A binder for this site on Phytophthora tubulin-specific chaperone A had to cover a long, mostly helical surface where oily side chains lay among acidic and basic ones. The chemical problem was to bury the former without stranding the latter away from water or a partner. All structures and binding effects described here were computed, and none was measured.

Target sequence: MLVENDVPNTRLAMQGTITSLQPEYKREIAQARDEYDRLQSVVEDNKAKIAKALTLASKLKKVMDDTVKRVEDAYWIKIREKEADLIQTIIAELGAGIIGLSDNE

Starting binder, a 73-residue minibinder that met the target with two helices: DNEFKRRLAKTLDRLIDVKNDYIDNADGLKDELENGDLSDDERDKAEDAVEALDEKIDVYEALQEVLEEIIDS

Modelled complex:
């Protein structure tokens, strides 16, 4: 028995194993593509919601800045301090959410 | 993301508290405009403040609604 005879038999066995796995690979690829499409749709919907929230938070910041110029009352200082911190926190959290969604694409 | 939504929910509670503070202040200024003894300058400033507060409260309510949608999604 020569090594060369053993080599061809090993290749045929290996090729037969690869061939029998091909339909399962195709099905798994198709399933992965379908799942990717579903996740992409969820990601795009969530991105749209977060973008809308960021637009509103930016508008709120602009309104806050305009209010400070129009109203100079010590009665409001404590609320404005809480508001300024809140708006920065919202923008940071929404920004992190967008980055997380983009990384998962 | 569970952590993202959890943090956002805590921040939403803070947003509602600030919104309610501004609603209370706007109501107080409206009462002062109706029943208070304001100089012409004080009245003009209070009217401007109410207008600015009402605009701000509207944005808070819209933002609250969108954040609730994100958290519930």
């Amino acid at each position: 028995m020569l090594v060369e005879n053993d080599v061809p038999n090993t290749r045929l066995a290996m090729q037969g194993t690869i061939t029998s796995l091909q339909p399962e690979y195709k099905r798994e690829i198709a399933q992965a593509r379908d799942e990717y499409d579903r996740l992409q749709s969820v990601v795009e919907d969530n991105k749209a919601k977060i973008a809308k929230a960021l637009t509103l938070a930016s508008k709120l910041k602009k309104v806050m800045d305009d209010t400070v110029k129009r109203v100079e009352d010590a009665y409001w200082i404590k609320i404005r301090e809480k508001e300024a911190d809140l708006i920065q926190t919202i923008i940071a959290e929404l920004g992190a959410g967008i980055i997380g969604l983009s990384d998962n694409e | 993301d569970n952590e993202f939504k959890r943090r956002l929910a805590k921040t939403l509670d803070r947003l509602i508290d600030v919104k309610n503070d501004y609603i209370d202040n706007a109501d107080g200024l409206k009462d002062e405009l109706e029943n208070g003894d304001l100089s012409d300058d004080e009245r003009d400033k209070a009217e401007d403040a109410v207008e600015a507060l009402d605009e701000k409260i509207d944005v808070y309510e819209a933002l609250q609604e969108v954040l609730e949608e994100i958290i519930d999604s």

The first design changed the binder's glutamate 51 to alanine, which was predicted to be harmless. Neither side chain on helix 2 held a steady contact with the target, so there was apparently little to lose. With no gain either, the starting sequence remained the working design.

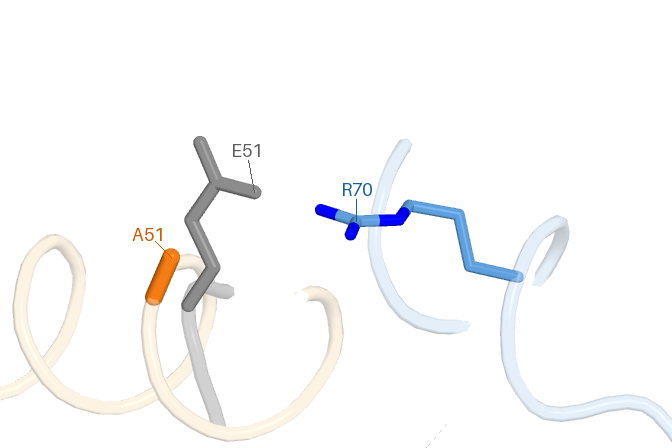
Glutamate 51 to alanine beside the target's Arg70, with the old side chain in gray, the new in orange and target residues in blue. Here and below, any dashes link polar atoms that lie close in one sampled model; the text counts only contacts that most of the models share.

Changing asparagine 25 to histidine and leucine 29 to lysine came out ahead in the prediction. On helix 1, the asparagine had rested against the target's Tyr75, and the leucine had only grazed Trp76. The histidine kept Tyr75, added Trp76 and Ile79, and hydrogen-bonded to the target's loop residue Asp73, while the lysine formed a salt bridge with that same aspartate. Pairing this carboxylate probably helped, though neither change could be credited alone. Both entered the working design.

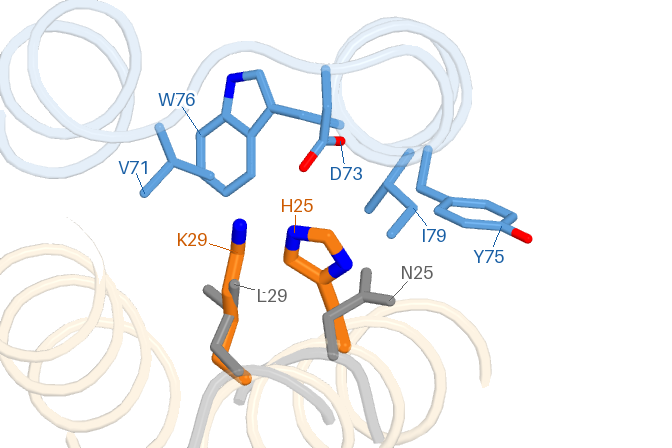
Asparagine 25 to histidine and leucine 29 to lysine, with the target's Asp73, Tyr75, Trp76 and Ile79.

Phenylalanine 4 to isoleucine, with isoleucine 70 to lysine, was predicted to be very harmful. The phenylalanine had lain against the target's Ile50, Leu94 and Gly97, and the original isoleucine against Lys49 and Ile50. The new complex could not be modelled with confidence. A smaller side chain on this oily patch and a positive charge near Lys49 were both plausible causes.

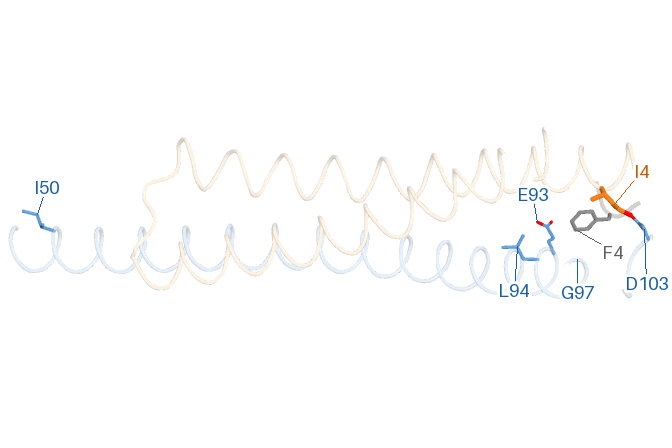
Phenylalanine 4 to isoleucine, with the target's Ile50, Leu94 and Gly97.

Leucine 15 to alanine made no real difference to the prediction and was not kept. The alanine still touched the target's Leu86, as the leucine had, suggesting that this helix 1 position did not need a large side chain.

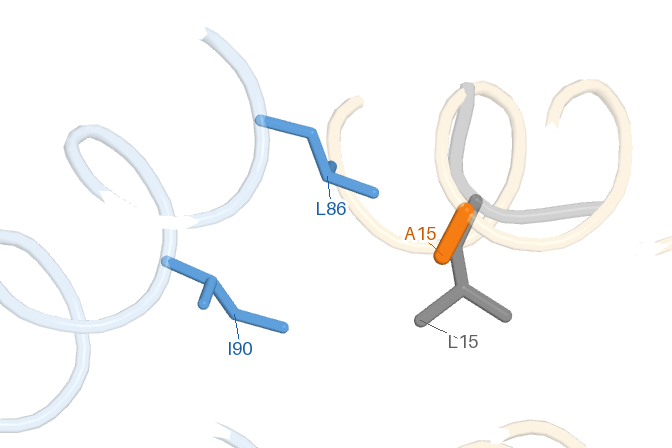
Leucine 15 to alanine, with the target's Leu86 and Ile90.

A design with alanine 49 to glutamate and isoleucine 70 to serine came out far behind in the prediction. The alanine had sat against the target's Val71, and the isoleucine against Lys49 and Ile50. No reliable arrangement of the chains emerged. Both changes put polar groups where hydrocarbon had met the target, so either could have been responsible.

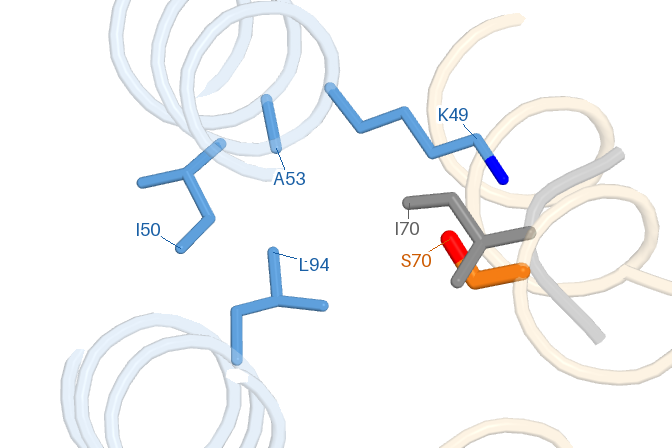
Isoleucine 70 to serine, with the target's Lys49 and Ile50.

Threonine 11 to valine and isoleucine 70 to glutamine were together predicted to do great harm. The threonine had touched the target's Ile90 and hydrogen-bonded to Glu93, a bond that valine's side chain cannot make. Glutamine brought a polar amide to the position facing the target's Ile50. The binder's placement was too uncertain to reveal new contacts or separate the effects.

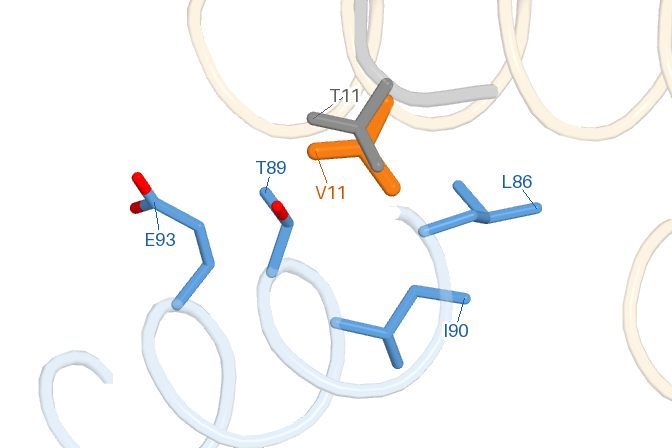
Threonine 11 to valine, with the target's Ile90 and Glu93.

Tyrosine 60 to tryptophan was harmless in the prediction, but was not adopted. The larger ring on helix 2 kept the tyrosine's contacts with the target's Leu60, Glu83 and Leu86 and reached Ile87, but lost the hydrogen bond to Glu83. The extra packing may have offset that loss.

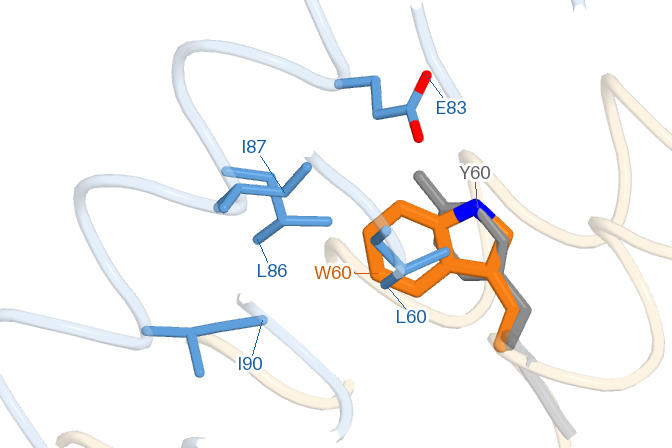
Tyrosine 60 to tryptophan, with the target's Leu60, Glu83, Leu86 and Ile87.

Lysine 56 to alanine was predicted to be helpful and joined the working design. The lysine, on helix 2, had lain along the target's Val63, Thr67 and Trp76 and formed a salt bridge with Glu83. The alanine only brushed Leu60, Val63 and Thr67. Lost contacts could not explain a gain, but confining a long, charged side chain in partly oily surroundings may have cost more than the salt bridge repaid.

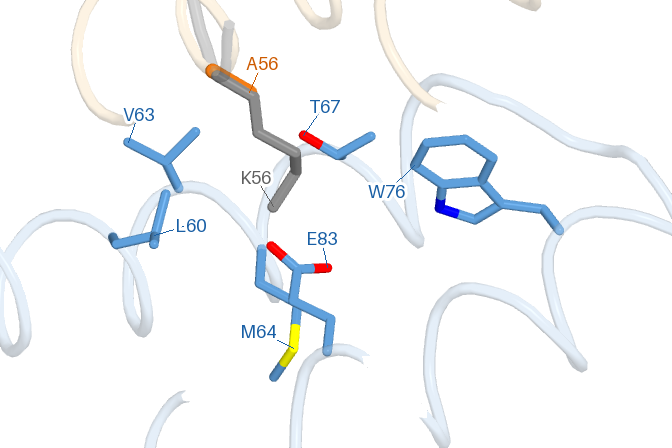
Lysine 56 to alanine, with the target's Leu60, Val63, Thr67, Trp76 and Glu83.

With valine 59 to lysine, the design fell behind in the prediction. The valine had packed against the target's Lys59 and Leu60, whereas the new side chain met Leu60 and Val63. Elsewhere, the binder's Glu55 lost its salt bridge to the target's Arg70. A long, charged residue probably suited this largely nonpolar spot less well than a compact one.

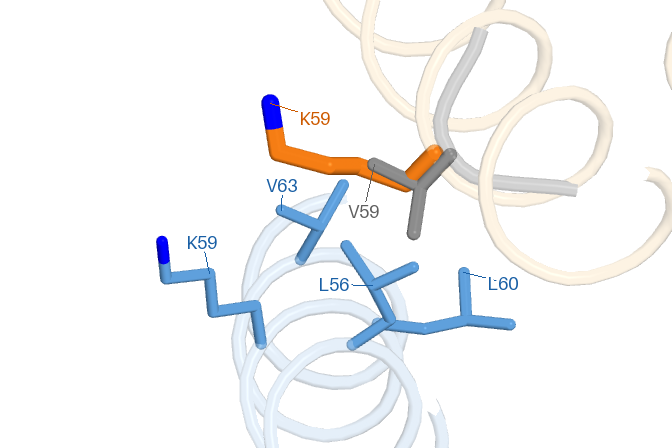
Valine 59 to lysine, with the target's Lys59, Leu60 and Val63.

Arginine 7 to histidine, alanine 62 to leucine and glutamate 69 to glutamine were predicted to be harmless as a set. Before and after, position 7 barely reached the target's Glu93, position 62 touched Leu56 and position 69 touched Lys49. The unchanged partners fitted the unchanged outcome, and the working design stayed as it was.

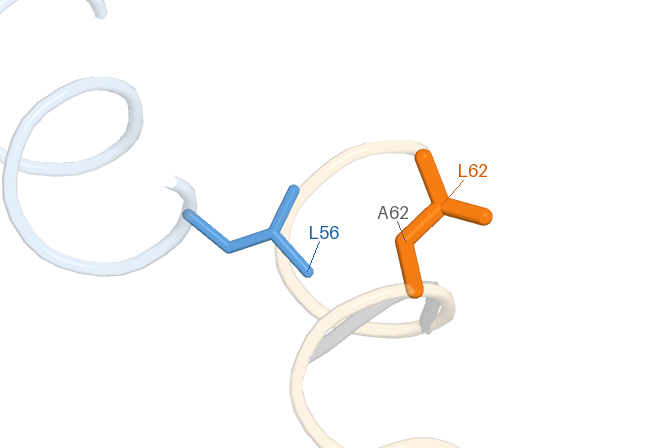
Alanine 62 to leucine, with the target's Leu56.

The combination of aspartate 1 to serine, alanine 46 to leucine and leucine 67 to isoleucine came out ahead in the prediction. Positions 1 and 46 had no steady target contact in either form, and position 67 gave up a faint touch on the target's Ala53 and Leu94. These contacts did not explain the gain. It may have been indirect, since the binder's Phe4, Tyr22 and Ala52 picked up contacts with the target's Ile50, Ile79 and Thr67, respectively. All three changes were carried forward.

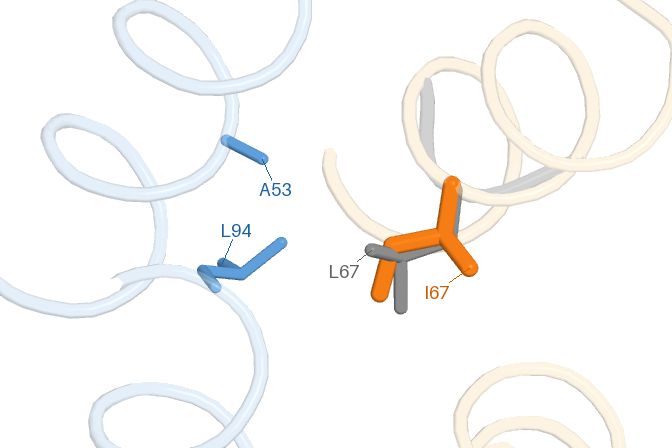
Leucine 67 to isoleucine, with the target's Ala53 and Leu94.

Phenylalanine 4 to serine, paired with valine 59 to tryptophan, was strongly harmful in the prediction. The phenylalanine had covered the target's Ile50 and Gly97, but the serine only skimmed Ala96 and Gly97. The tryptophan kept the valine's contact with the target's Lys59 and traded Leu60 for Leu56 and Val63. Lost oily cover at one position or excess bulk at the other could have accounted for the drop.

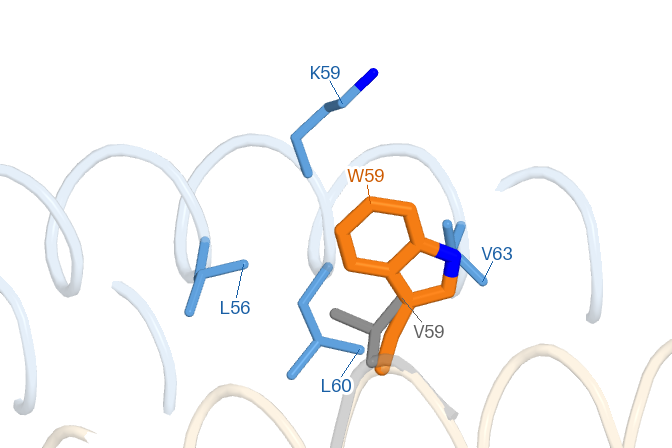
Valine 59 to tryptophan, with the target's Leu56, Lys59, Leu60 and Val63.

Histidine 25 to isoleucine, alanine 62 to leucine and isoleucine 70 to asparagine left the design far behind in the prediction. Position 25 kept the target's Tyr75 but lost its hydrogen bond to Asp73, and position 70 kept Lys49 but lost Ile50. Leucine at 62 still touched the target's Leu56 and had been tolerated earlier, so suspicion fell on the other two changes.

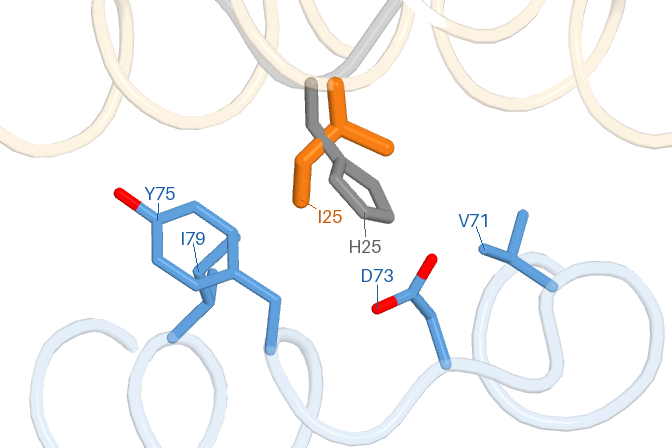
Histidine 25 to isoleucine, with the target's Asp73 and Tyr75.

Large harm was predicted for arginine 7 to histidine with aspartate 48 to glycine. Position 7 stayed at the fringe of the target's Glu93. The aspartate's salt bridge to the target's Arg70 vanished, as did the one from the binder's Glu55. Since the histidine had appeared in a harmless set, glycine was the likelier cause, removing a charge and perhaps loosening helix 2.

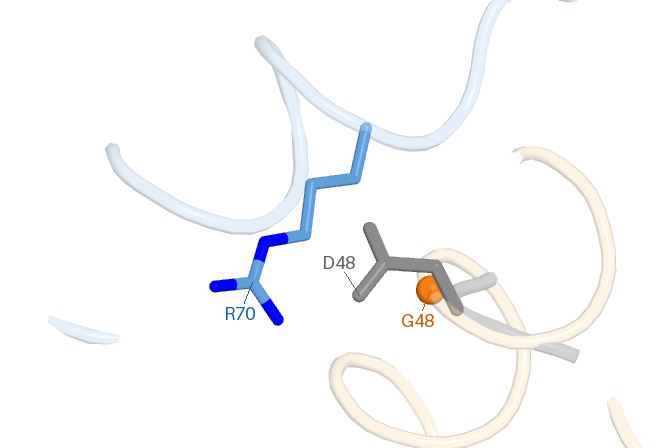
Aspartate 48 to glycine, with the target's Arg70.

Histidine 25 to arginine, aspartate 48 to tyrosine and alanine 62 to arginine together came out behind in the prediction. Arginine at 25 replaced the hydrogen bond to the target's Asp73 with a salt bridge. The tyrosine lay against the target's Arg70 and made a backbone hydrogen bond with it, but the aspartate's salt bridge was gone. Arginine at 62 kept the target's Leu56 while bringing a like charge near its Lys59. The poorer charge matching along helix 2 may have outweighed any benefit at position 25.

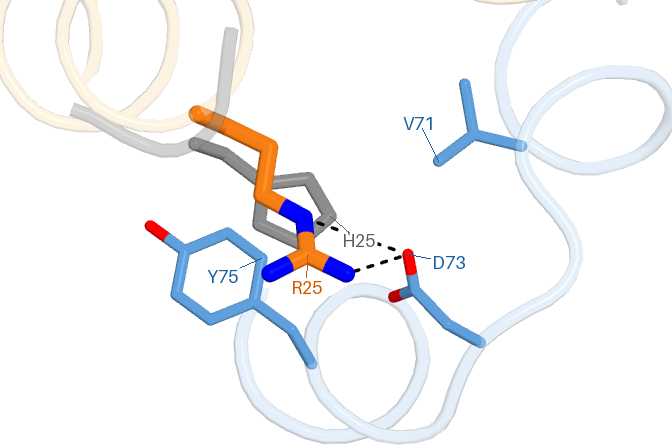
Histidine 25 to arginine, with the target's Asp73 and Tyr75.

Alanine 52 to serine, alanine 56 to serine and glutamate 69 to aspartate were predicted to be very harmful in combination. All the old contacts at these positions survived. Serine at 52 added a hydrogen bond to the target's Thr67, the aspartate added a salt bridge to Lys49, and serine at 56 still only brushed Leu60, Val63 and Thr67. The contacts offered no explanation, although all three new residues generally favor helices less than those they replaced.

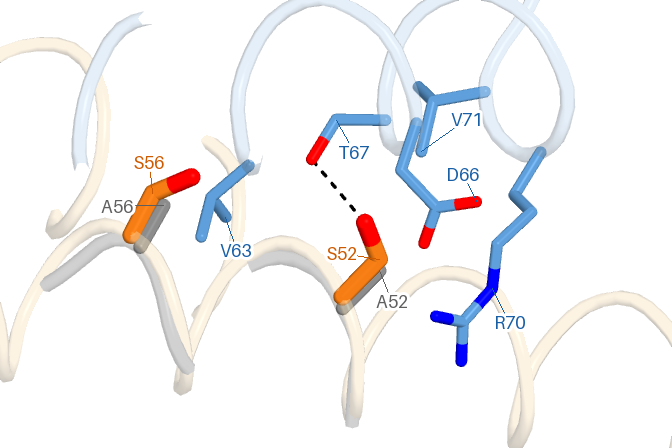
Alanines 52 and 56 to serine, with the target's Val63, Thr67 and Arg70.

Leucine 8 to arginine with tyrosine 22 to asparagine was harmful in the prediction. Position 8 left the target's Leu94 for Ile99, and nearby the binder's Phe4 moved off the target's Ile50 and Gly97. The tyrosine had packed against the target's Trp76, Ile79 and Glu83 and hydrogen-bonded to Glu83, while the asparagine hardly reached them. Both changes probably weakened the packing of helix 1.

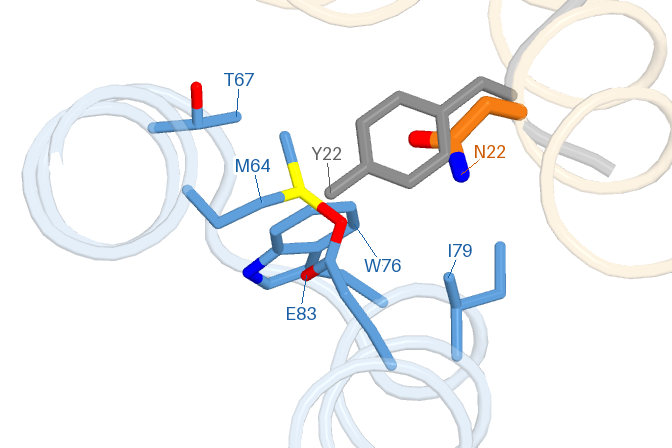
Tyrosine 22 to asparagine, with the target's Trp76, Ile79 and Glu83.

Histidine 25 to phenylalanine came out far behind in the prediction. The new ring touched the target's Val71, Asp73, Tyr75, Trp76 and Ile79, but could not make the histidine's hydrogen bond to Asp73. Because this change stood alone, it suggested that wider packing was a poor substitute for a polar partner beside that carboxylate.

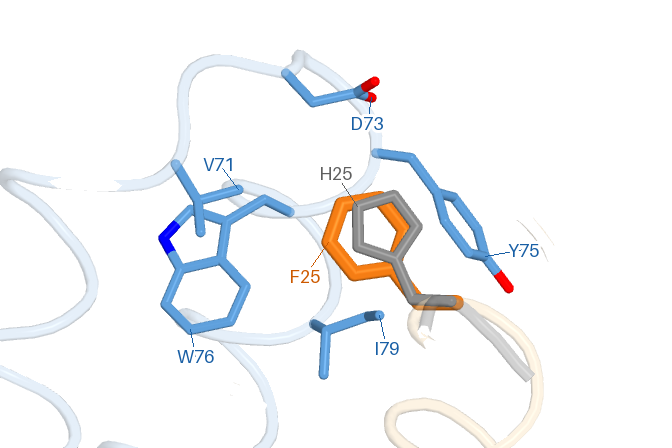
Histidine 25 to phenylalanine, with the target's Val71, Asp73, Tyr75, Trp76 and Ile79.

The best design overall carried Ser1, His25, Lys29, Leu46, Ala56 and Ile67. It came out far ahead of the start in the prediction, with a confidently modelled interface.

Final binder: SNEFKRRLAKTLDRLIDVKNDYIDHADGKKDELENGDLSDDERDKLEDAVEALDEAIDVYEALQEVIEEIIDS

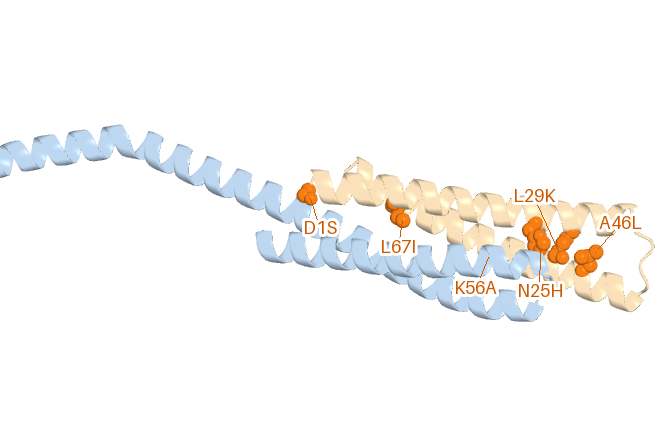
The whole final complex, with the target in pale blue, the binder in pale orange and the side chains that differ from the start as orange spheres.

For this target, the predictions favored nonpolar cover from the binder's Phe4 and Ile70 over the target's Ile50, and from Leu8 over Leu94. Every design that replaced Phe4 or Ile70 fell far behind, although neither was changed alone. Along the middle, the favored binder had Tyr22 and Tyr60 pairing ring contacts with hydrogen bonds to the target's Glu83, with tryptophan also tolerated at 60. Compact side chains were preferred at binder positions 56 and 59, namely alanine and valine.

The favored polar arrangement set the binder's His25 and Lys29 against the target's Asp73, and its Asp48, Glu55 and dispensable Glu51 around Arg70. The binder's Arg14, Asp17 and Asp21 also paired with the target's Asp85 and Lys82, but were never varied. The predictions argued most directly against phenylalanine at binder position 25 and lysine at 56 or 59. From combined changes, they also cautioned against polar residues at 4 or 70, loss of the ring at 22, and glycine or added serines in helix 2.